Side-chain swaps in a nanobody modelled against a Burkholderiaceae Dabb family protein

The surface covered by the nanobody consisted of a helical stretch of the target, a neighbouring strand and the short loop between them. The target was a Dabb family protein from Burkholderiaceae, possibly a single domain of it. All structures and effects described here came from computation rather than experiment.

Target sequence: MYLHIVMMAFNKEISPSLRTQFEKWFQNTARDCDGVERFDFVDNQSRTSASYSHALVSVFSSKQALDAYRASAAHSKMMAELGYYIKEIAVLDTDLEQHCRL

Starting nanobody sequence: QVQLVESGGGSVQAGGSLRLSCAASGYISSKAVMAWFRQAPGKGDERVAVINRSDSDANYADSVKGRFTISQDNAKNTVYLQMNSLKPEDTALYYCASYELLPNGKIEHNWGQGTQVTVSS

Computed backbone of the complex, before any changes:
């Protein structure tokens, strides 16, 4: 299982209607890719989040599945739609079995 | 530093055509996205069309599909918007933008000043 988290800082406030639009774009991207175990667009409720108000929390069956997702036409379309709104991102990619045993 | 300059706006009768140009000065990466936006009086911004510079993949707002075409000429560092079958509701300030995700995680945005399109019935 391979974890892919994208923390997002937006360049404007995200209205409820815009948030729904983002969810549709994320859902369409996940539907078109193999090996997606989890793919959630979530609010960051932390008080110590700097400007990162939202995140994509995703889990892939393998690193190969994540690499295929990143190279996909669906991902390219999503980035073209979302990139207008995003000021910056911070990304965590990690193999859960290799790094975390709790 | 990149500057985006739009041209080709003007007045046209409904059913007519216009071609907008957006010329970029300075460096724009082959990984950048170029887009056309419009702002009608009393309305928010609408992204009309977007193109990936790397592969020319394009997407359109539903309101313009089949009527508008975005294209690029990388040798001239220019992006175009061909607008056909124009309607009065297409009246707006049209402006171009670029954005790219940088290695440091920041997204660099650039905006033009815009060119007015007026469609009369």
């Amino acid at each position: 299982m391979y974890l892919h988290i994208v923390m997002m800082a937006f360049n404007k406030e995200i209205s409820p209607s815009l948030r729904t639009q983002f969810e549709k774009w994320f859902q369409n991207t996940a539907r078109d890719c193999d090996g997606v175990e989890r793919f959630d667009f979530v609010d960051n409720q932390s008080r110590t989040s700097a400007s990162y108000s939202h995140a994509l929390v995703s889990v892939f069956s393998s690193k190969q599945a994540l690499d295929a997702y990143r190279a996909s036409a669906a991902h390219s379309k999503m980035m073209a739609e979302l990139g207008y709104y995003i000021k910056e991102i911070a990304v965590l990619d990690t193999d859960l079995e290799q790094h975390c045993r709790l | 530093q990149v500057q985006l300059v739009e041209s080709g706006g003007g007045s046209v009768q409904a059913g007519g055509s216009l071609r907008l140009s957006c010329a970029a000065s300075g460096y724009i990466s082959s990984k950048a996205v170029m887009a056309w936006f419009r702002q009608a009086p009393g309305k928010g911004d609408e992204r009309v069309a977007v193109i990936n510079r790397s592969d020319s993949d394009a997407n359109y707002a539903d309101s313009v599909k089949g009527r508008f075409t975005i294209s690029q000429d990388n040798a001239k560092n220019t992006v175009y918007l061909q607008m056909n079958s124009l309607k009065p509701e297409d009246t707006a300030l049209y402006y171009c933008a670029s954005y790219e995700l940088l290695p440091n995680g920041k997204i660099e945005h650039n905006w033009g000043q815009g060119t007015q399109v007026t469609v009369s019935s």

Residues were numbered sequentially along each chain, not by an antibody scheme. In the starting model, binder V33, R47 and N59 met the target helix at A80, E81 and K77, respectively, and binder F37, Y99, H109 and W111 gathered around target Y84. The binder's CDR3 also ran along the target strand from K87 to I89, making backbone hydrogen bonds. Each mutant was built on the best design so far, called the current lead.

After the swaps D57I, Y99W and I107V, the binder was predicted to hold the target more tightly than the starting design did. In CDR3, W99 retained the tyrosine's hydrogen bond to the target A80 backbone and its contacts with A80, G83 and Y84. V107, like the isoleucine, lay against target I86 and K87 and paired with the K87 backbone. CDR2 position 57 exchanged a glancing contact with target K77 for others with A73 and S76. Binder D55 gained a hydrogen bond to target S76, while binder R47 and H109 each lost one to the target backbone. The larger indole may have covered the helix better, but the contacts singled out no cause. This mutant became the current lead.

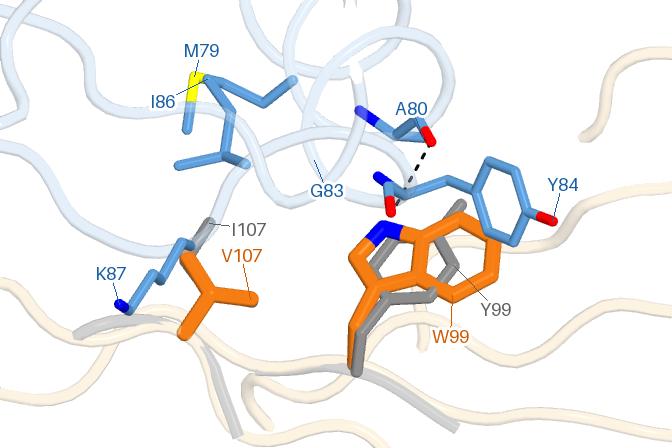
Y99W and I107V beside target A80, G83, Y84, I86 and K87, with old side chains in gray, new ones in orange and target residues in blue. Here and below, any dashes link polar atoms that lie close in one sampled model; the discussion ignores those that don't recur across predictions.

Modelled binding moved sharply downward from the current lead with S54R and W99L. R54 in CDR2 only grazed target R70 and A71, where the serine had made no lasting contact. L99 still touched target G83 and Y84 but lost both the contact and the hydrogen bond with A80. Binder A35 and A97 reached target Y84, and binder K106 formed a salt bridge with target E88, without making up the deficit. Leucine lacks the ring and donor group shared by tyrosine and tryptophan, a plausible cause, although R54 may have contributed.

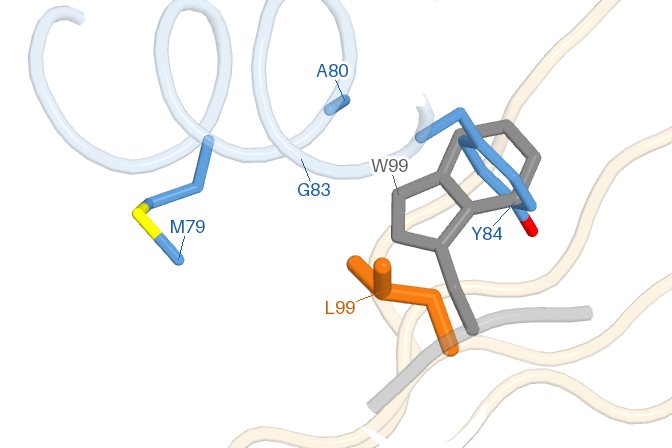
W99L with target M79, A80, G83 and Y84.

Relative to the current lead, K106R made the predicted interaction neither stronger nor weaker. Both side chains rested against target E88, suggesting that either long, positively charged residue suited this CDR3 position. Lysine was retained.

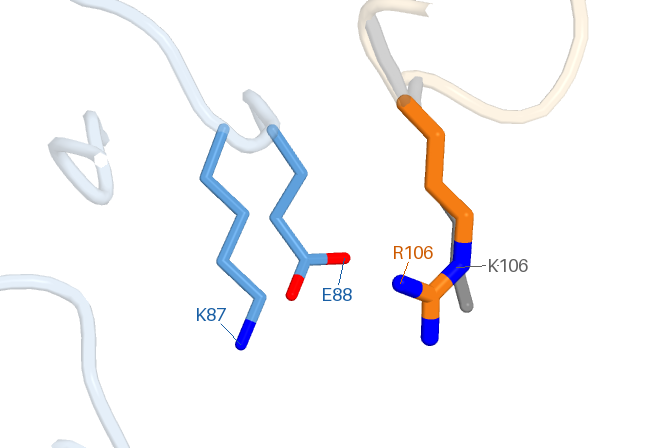
K106R with target K87 and E88.

With H109M, the binder was expected to hold the target more loosely than the current lead did. Methionine preserved this CDR3 position's contact with target Y84 but could not reproduce the histidine's hydrogen bond to the I86 backbone. Binder W99 also lost its bond to target A80, and new contacts from CDR2 to target S76 and K77 did not compensate. The position therefore appeared to need a polar group as well as bulk.

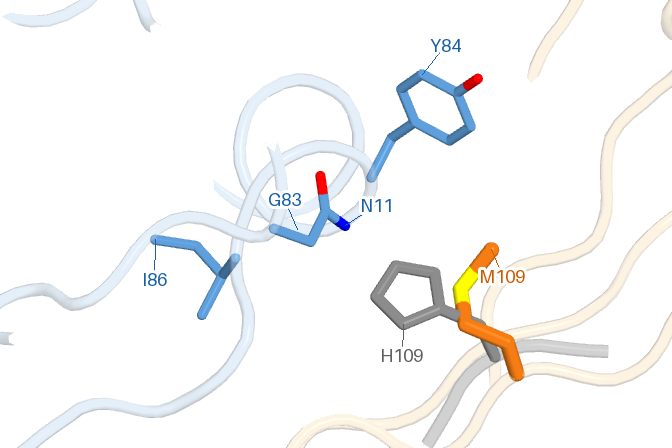
H109M with target N11, G83, Y84 and I86.

According to the model, L101F shifted binding upward from the current lead. The leucine in CDR3 had reached only target I89, whereas phenylalanine spanned M79, G83, I86 and I89. The broader ring probably filled a nonpolar patch between helix and strand, where the missing side chain of G83 leaves room. Elsewhere, binder K106 gained a salt bridge with target E88, and binder R47 lost its close fit against target E81. The mutant became the current lead.

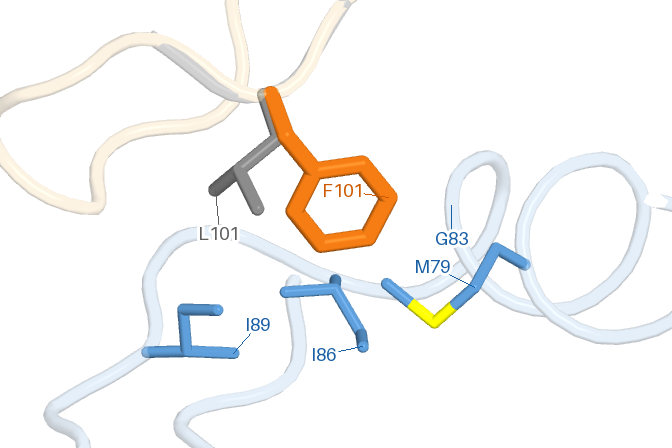
L101F with target M79, G83, I86 and I89.

Together, N52Y and N59D in CDR2 made the computed interaction stronger than that of the current lead. N52 had hydrogen-bonded to target S76; Y52 instead lay over A80 and bonded to E81. N59 had touched and hydrogen-bonded to target K77 and E81, while D59 formed a salt bridge with K77 at the price of sitting near the like-charged E81. The binder's D55 bond to target S76 and K106 bridge to target E88 disappeared. Ring contact and charge pairing may both have helped, and both swaps were carried into the new lead.

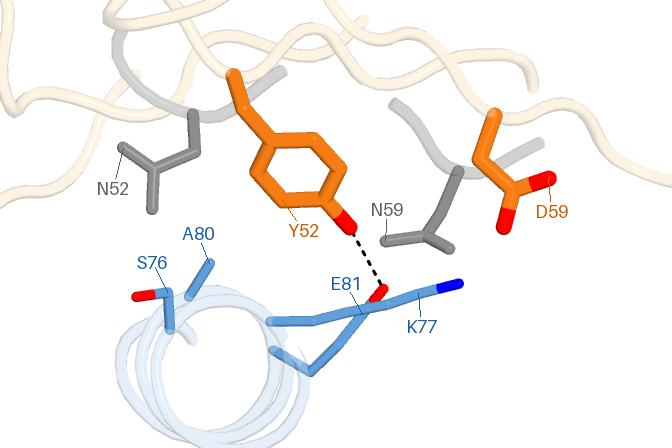
N52Y and N59D with target S76, K77, A80 and E81.

After V50I and I57D, the modelled binder gripped the target about as tightly as the current lead. I50 in CDR2 just brushed target E81, which valine had not consistently reached, and neither residue at position 57 made a lasting contact. Both positions seemed peripheral, and the lead was unchanged.

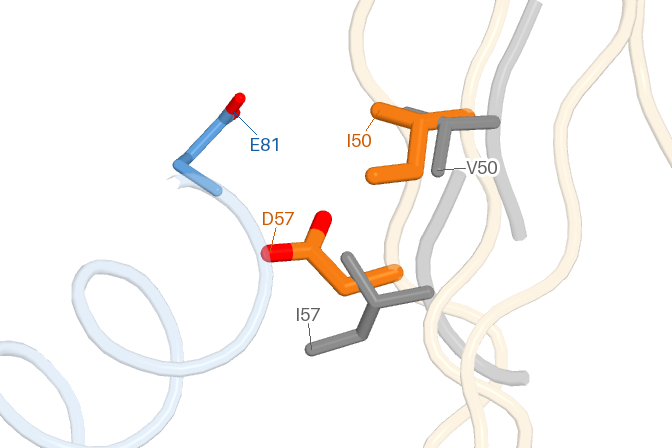
V50I and I57D with target E81.

Predicted binding moved neither up nor down from the current lead with V50I alone. The added methyl group again gave only a marginal contact with target E81. This argued against two opposing effects having cancelled in the preceding mutant.

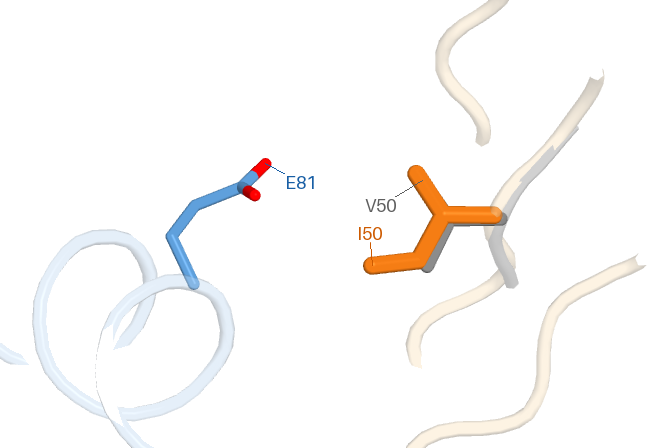
V50I with target E81.

Compared with the current lead, V33Y and K106R weakened the predicted interaction. The CDR1 valine had sat against target A80; tyrosine kept that contact, added M79 and hydrogen-bonded to the S76 backbone. R106 stayed against target E88. Although binder W99 gained contact with target A80, binder Y52 lost its hydrogen bond to target E81, and binder H109 lost its bond to the target G83 backbone. Because K106R had been neutral in an earlier lead, the likelier cause was the bulky tyrosine disturbing its neighbours.

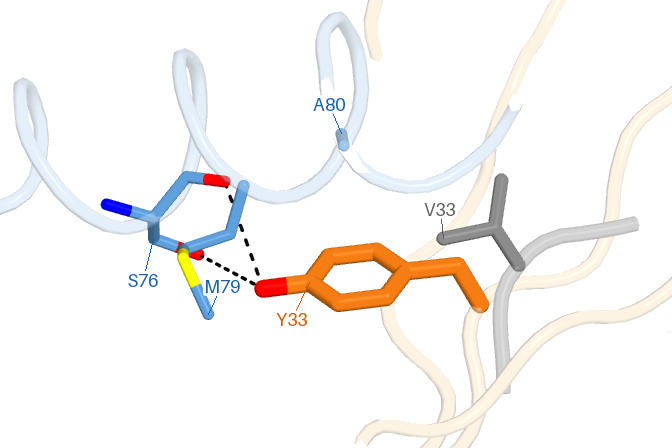
V33Y with target S76, M79 and A80.

With F101R and G105Y, the binder was predicted to hold on far more loosely than the current lead. No reliable binding arrangement emerged, so new contacts could not be read. F101 had covered the nonpolar patch around target M79 and I86, an unlikely home for a charged arginine. G105 in CDR3 had paired its backbone with target I89, perhaps using a conformation or close approach that tyrosine could not manage. Either swap could have been responsible.

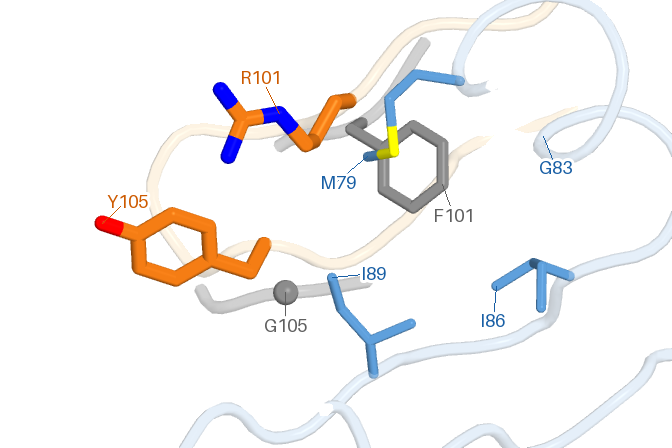
F101R and G105Y, overlaid on the earlier design's pose, with target M79, G83, I86 and I89.

In the model, V107E sent binding steeply downward from the current lead. The valine had nestled against target I86 and K87 while pairing with the K87 backbone, and the mutant could not be placed with confidence. Since isoleucine had made the same contacts as valine, the site probably favored a branched, nonpolar residue suited to strand pairing and penalized a partly buried charge.

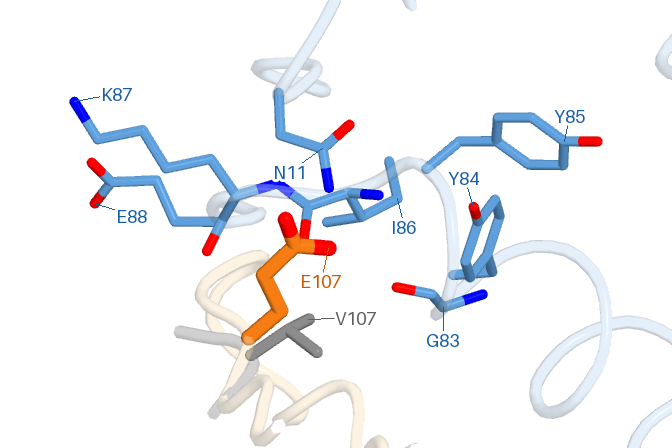
V107E, overlaid on the earlier design's pose, with target N11, Y84, I86, K87 and E88.

Relative to the current lead, Y52F and D59S made the expected interaction weaker. F52 touched target S76, K77 and A80 but lacked the hydroxyl that had bonded to E81. S59 gave up the salt bridge with target K77 and only skimmed E81. Relief of the like-charge contact apparently did not offset these two polar losses, whose separate costs remained unknown.

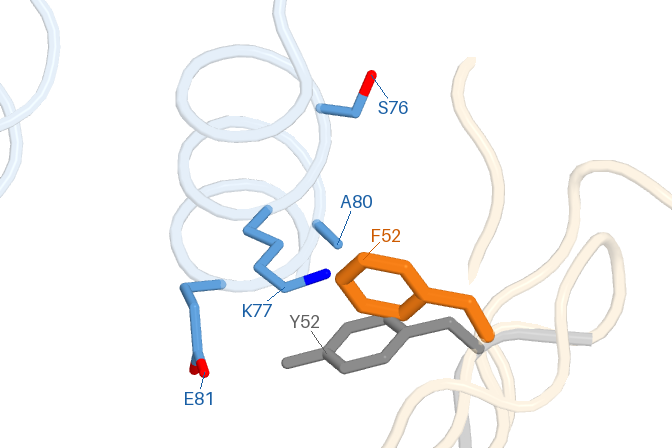
Y52F with target S76, K77, A80 and E81.

After G105Y and H109P, the computed hold on the target was much looser than that of the current lead, and the binder's position was uncertain. Besides the G105 pairing with target I89, the swaps put at risk the lead's H109 contact with target Y84 and its hydrogen bonds to N11 and the G83 and I86 backbones. Proline has no donor group and constrains the chain, so either change might have distorted CDR3.

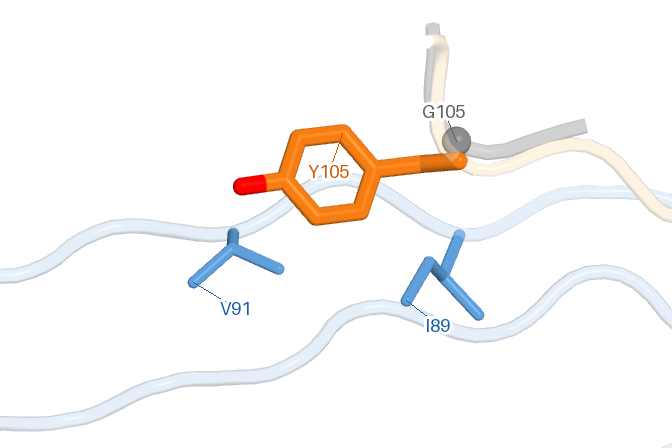
G105Y with target I89 and V91.

Modelled binding fell far below the current lead with V33G, G105R and H109W. No dependable complex was obtained. Glycine removed the side chain that had met target A80, arginine added bulk at the pairing with target I89, and tryptophan may have been too large for the histidine's polar site. Their contributions could not be separated.

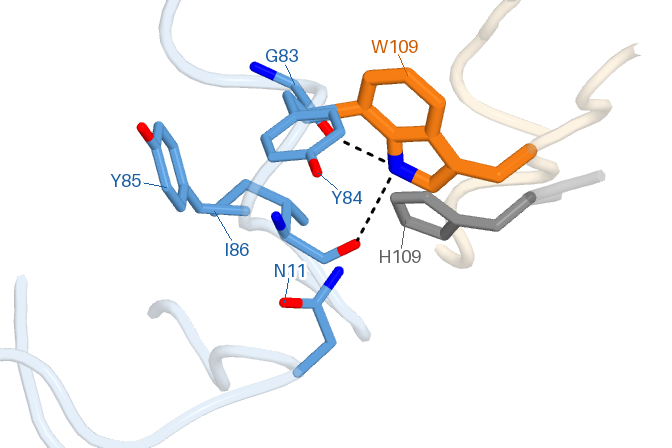
H109W with target N11, G83, Y84, Y85 and I86.

The combination of W99I, G105F and H109K made the predicted interaction much weaker than in the current lead. Here too the placement was unreliable. Isoleucine could not supply the side-chain hydrogen bond to target A80, and flexible lysine was probably a poor substitute for the histidine ring beside target Y84. Phenylalanine at 105 raised the same concern about bulk as tyrosine and arginine had.

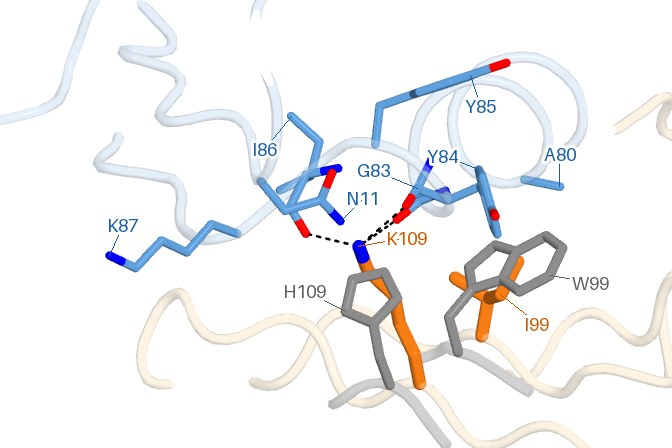
H109K and W99I with target N11, A80, G83, Y84 and I86.

After Y52H and F101L, the binder was predicted to hold the target far more loosely than the current lead did. H52 touched target K77 but lost the tyrosine's contacts with A80 and E81. L101 again reached only target I89, leaving M79, G83 and I86. This mirrored the earlier gain from L101F, and the shorter ring at 52 probably added to the loss.

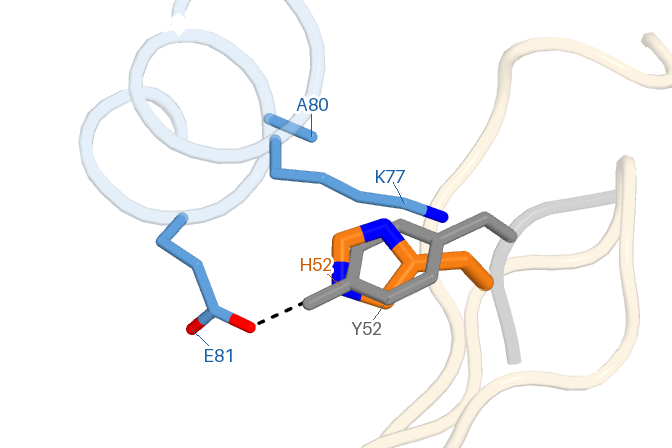
Y52H with target K77, A80 and E81.

Computed binding moved strongly downward from the current lead with K106D and V107W. The model offered no trustworthy pose. Aspartate would have put a negative charge where lysine had met target E88, and tryptophan may have crowded the valine's place beside target I86 and K87. Neither explanation was tested alone.

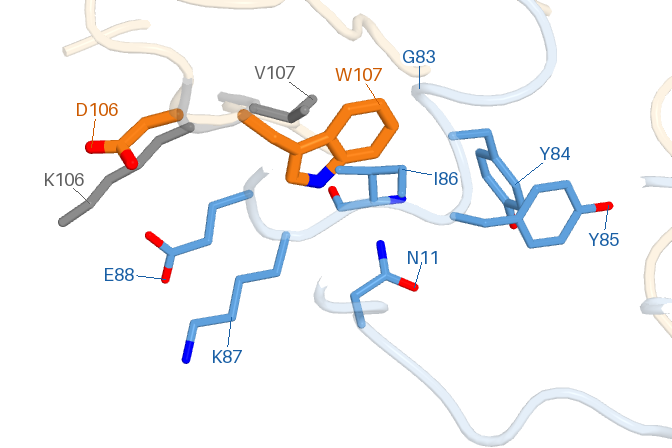
V107W and K106D, overlaid on the earlier design's pose, with target Y84, I86, K87 and E88.

Relative to the current lead, I57D left the predicted interaction about the same. Aspartate formed a salt bridge with target K77, where isoleucine had made no persistent contact. The bridge had not appeared when this swap accompanied V50I, and it may have added little because binder D59 already paired with that lysine. The swap was not kept.

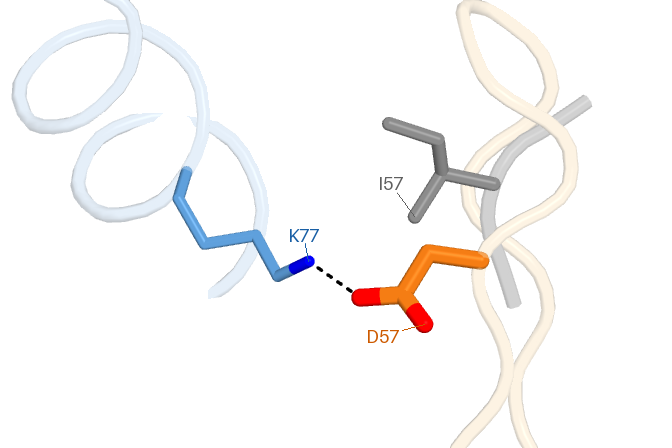
I57D with target K77.

The best design overall carried N52Y, D57I, N59D, Y99W, L101F and I107V. It was predicted to bind far better than the starting nanobody, with a confidently modelled interface.

Final nanobody sequence: QVQLVESGGGSVQAGGSLRLSCAASGYISSKAVMAWFRQAPGKGDERVAVIYRSDSIADYADSVKGRFTISQDNAKNTVYLQMNSLKPEDTALYYCASWEFLPNGKVEHNWGQGTQVTVSS

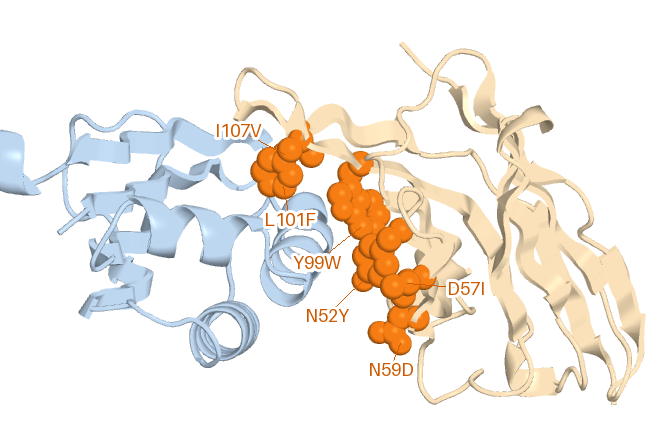
The final complex, with the target in pale blue, the binder in pale orange and side chains that differ from the start as orange spheres.

On the target helix, the predictions favored a binder with a compact residue at 33, tyrosine at 52 reaching A80 and E81, and aspartate at 59 facing K77, although the latter two were only changed together. Binder F37 and R47, never varied, met target Y84 and E81. Binder positions 50 and 57 tolerated the swaps tried.

In CDR3, the predictions favored an aromatic hydrogen-bond donor at 99, phenylalanine at 101 over the target's nonpolar patch, and histidine at 109 beside target Y84. Along the target strand they favored glycine at 105, lysine or arginine at 106 and a small branched hydrophobe at 107. The clearest changes to avoid were a negative charge at 107 and the loss of hydrogen bonding at 109. Bulk at 33, 105 or 107, aliphatic residues at 99, arginine at 101 and an acid at 106 also accompanied weaker predicted binding, though only in combination with other swaps.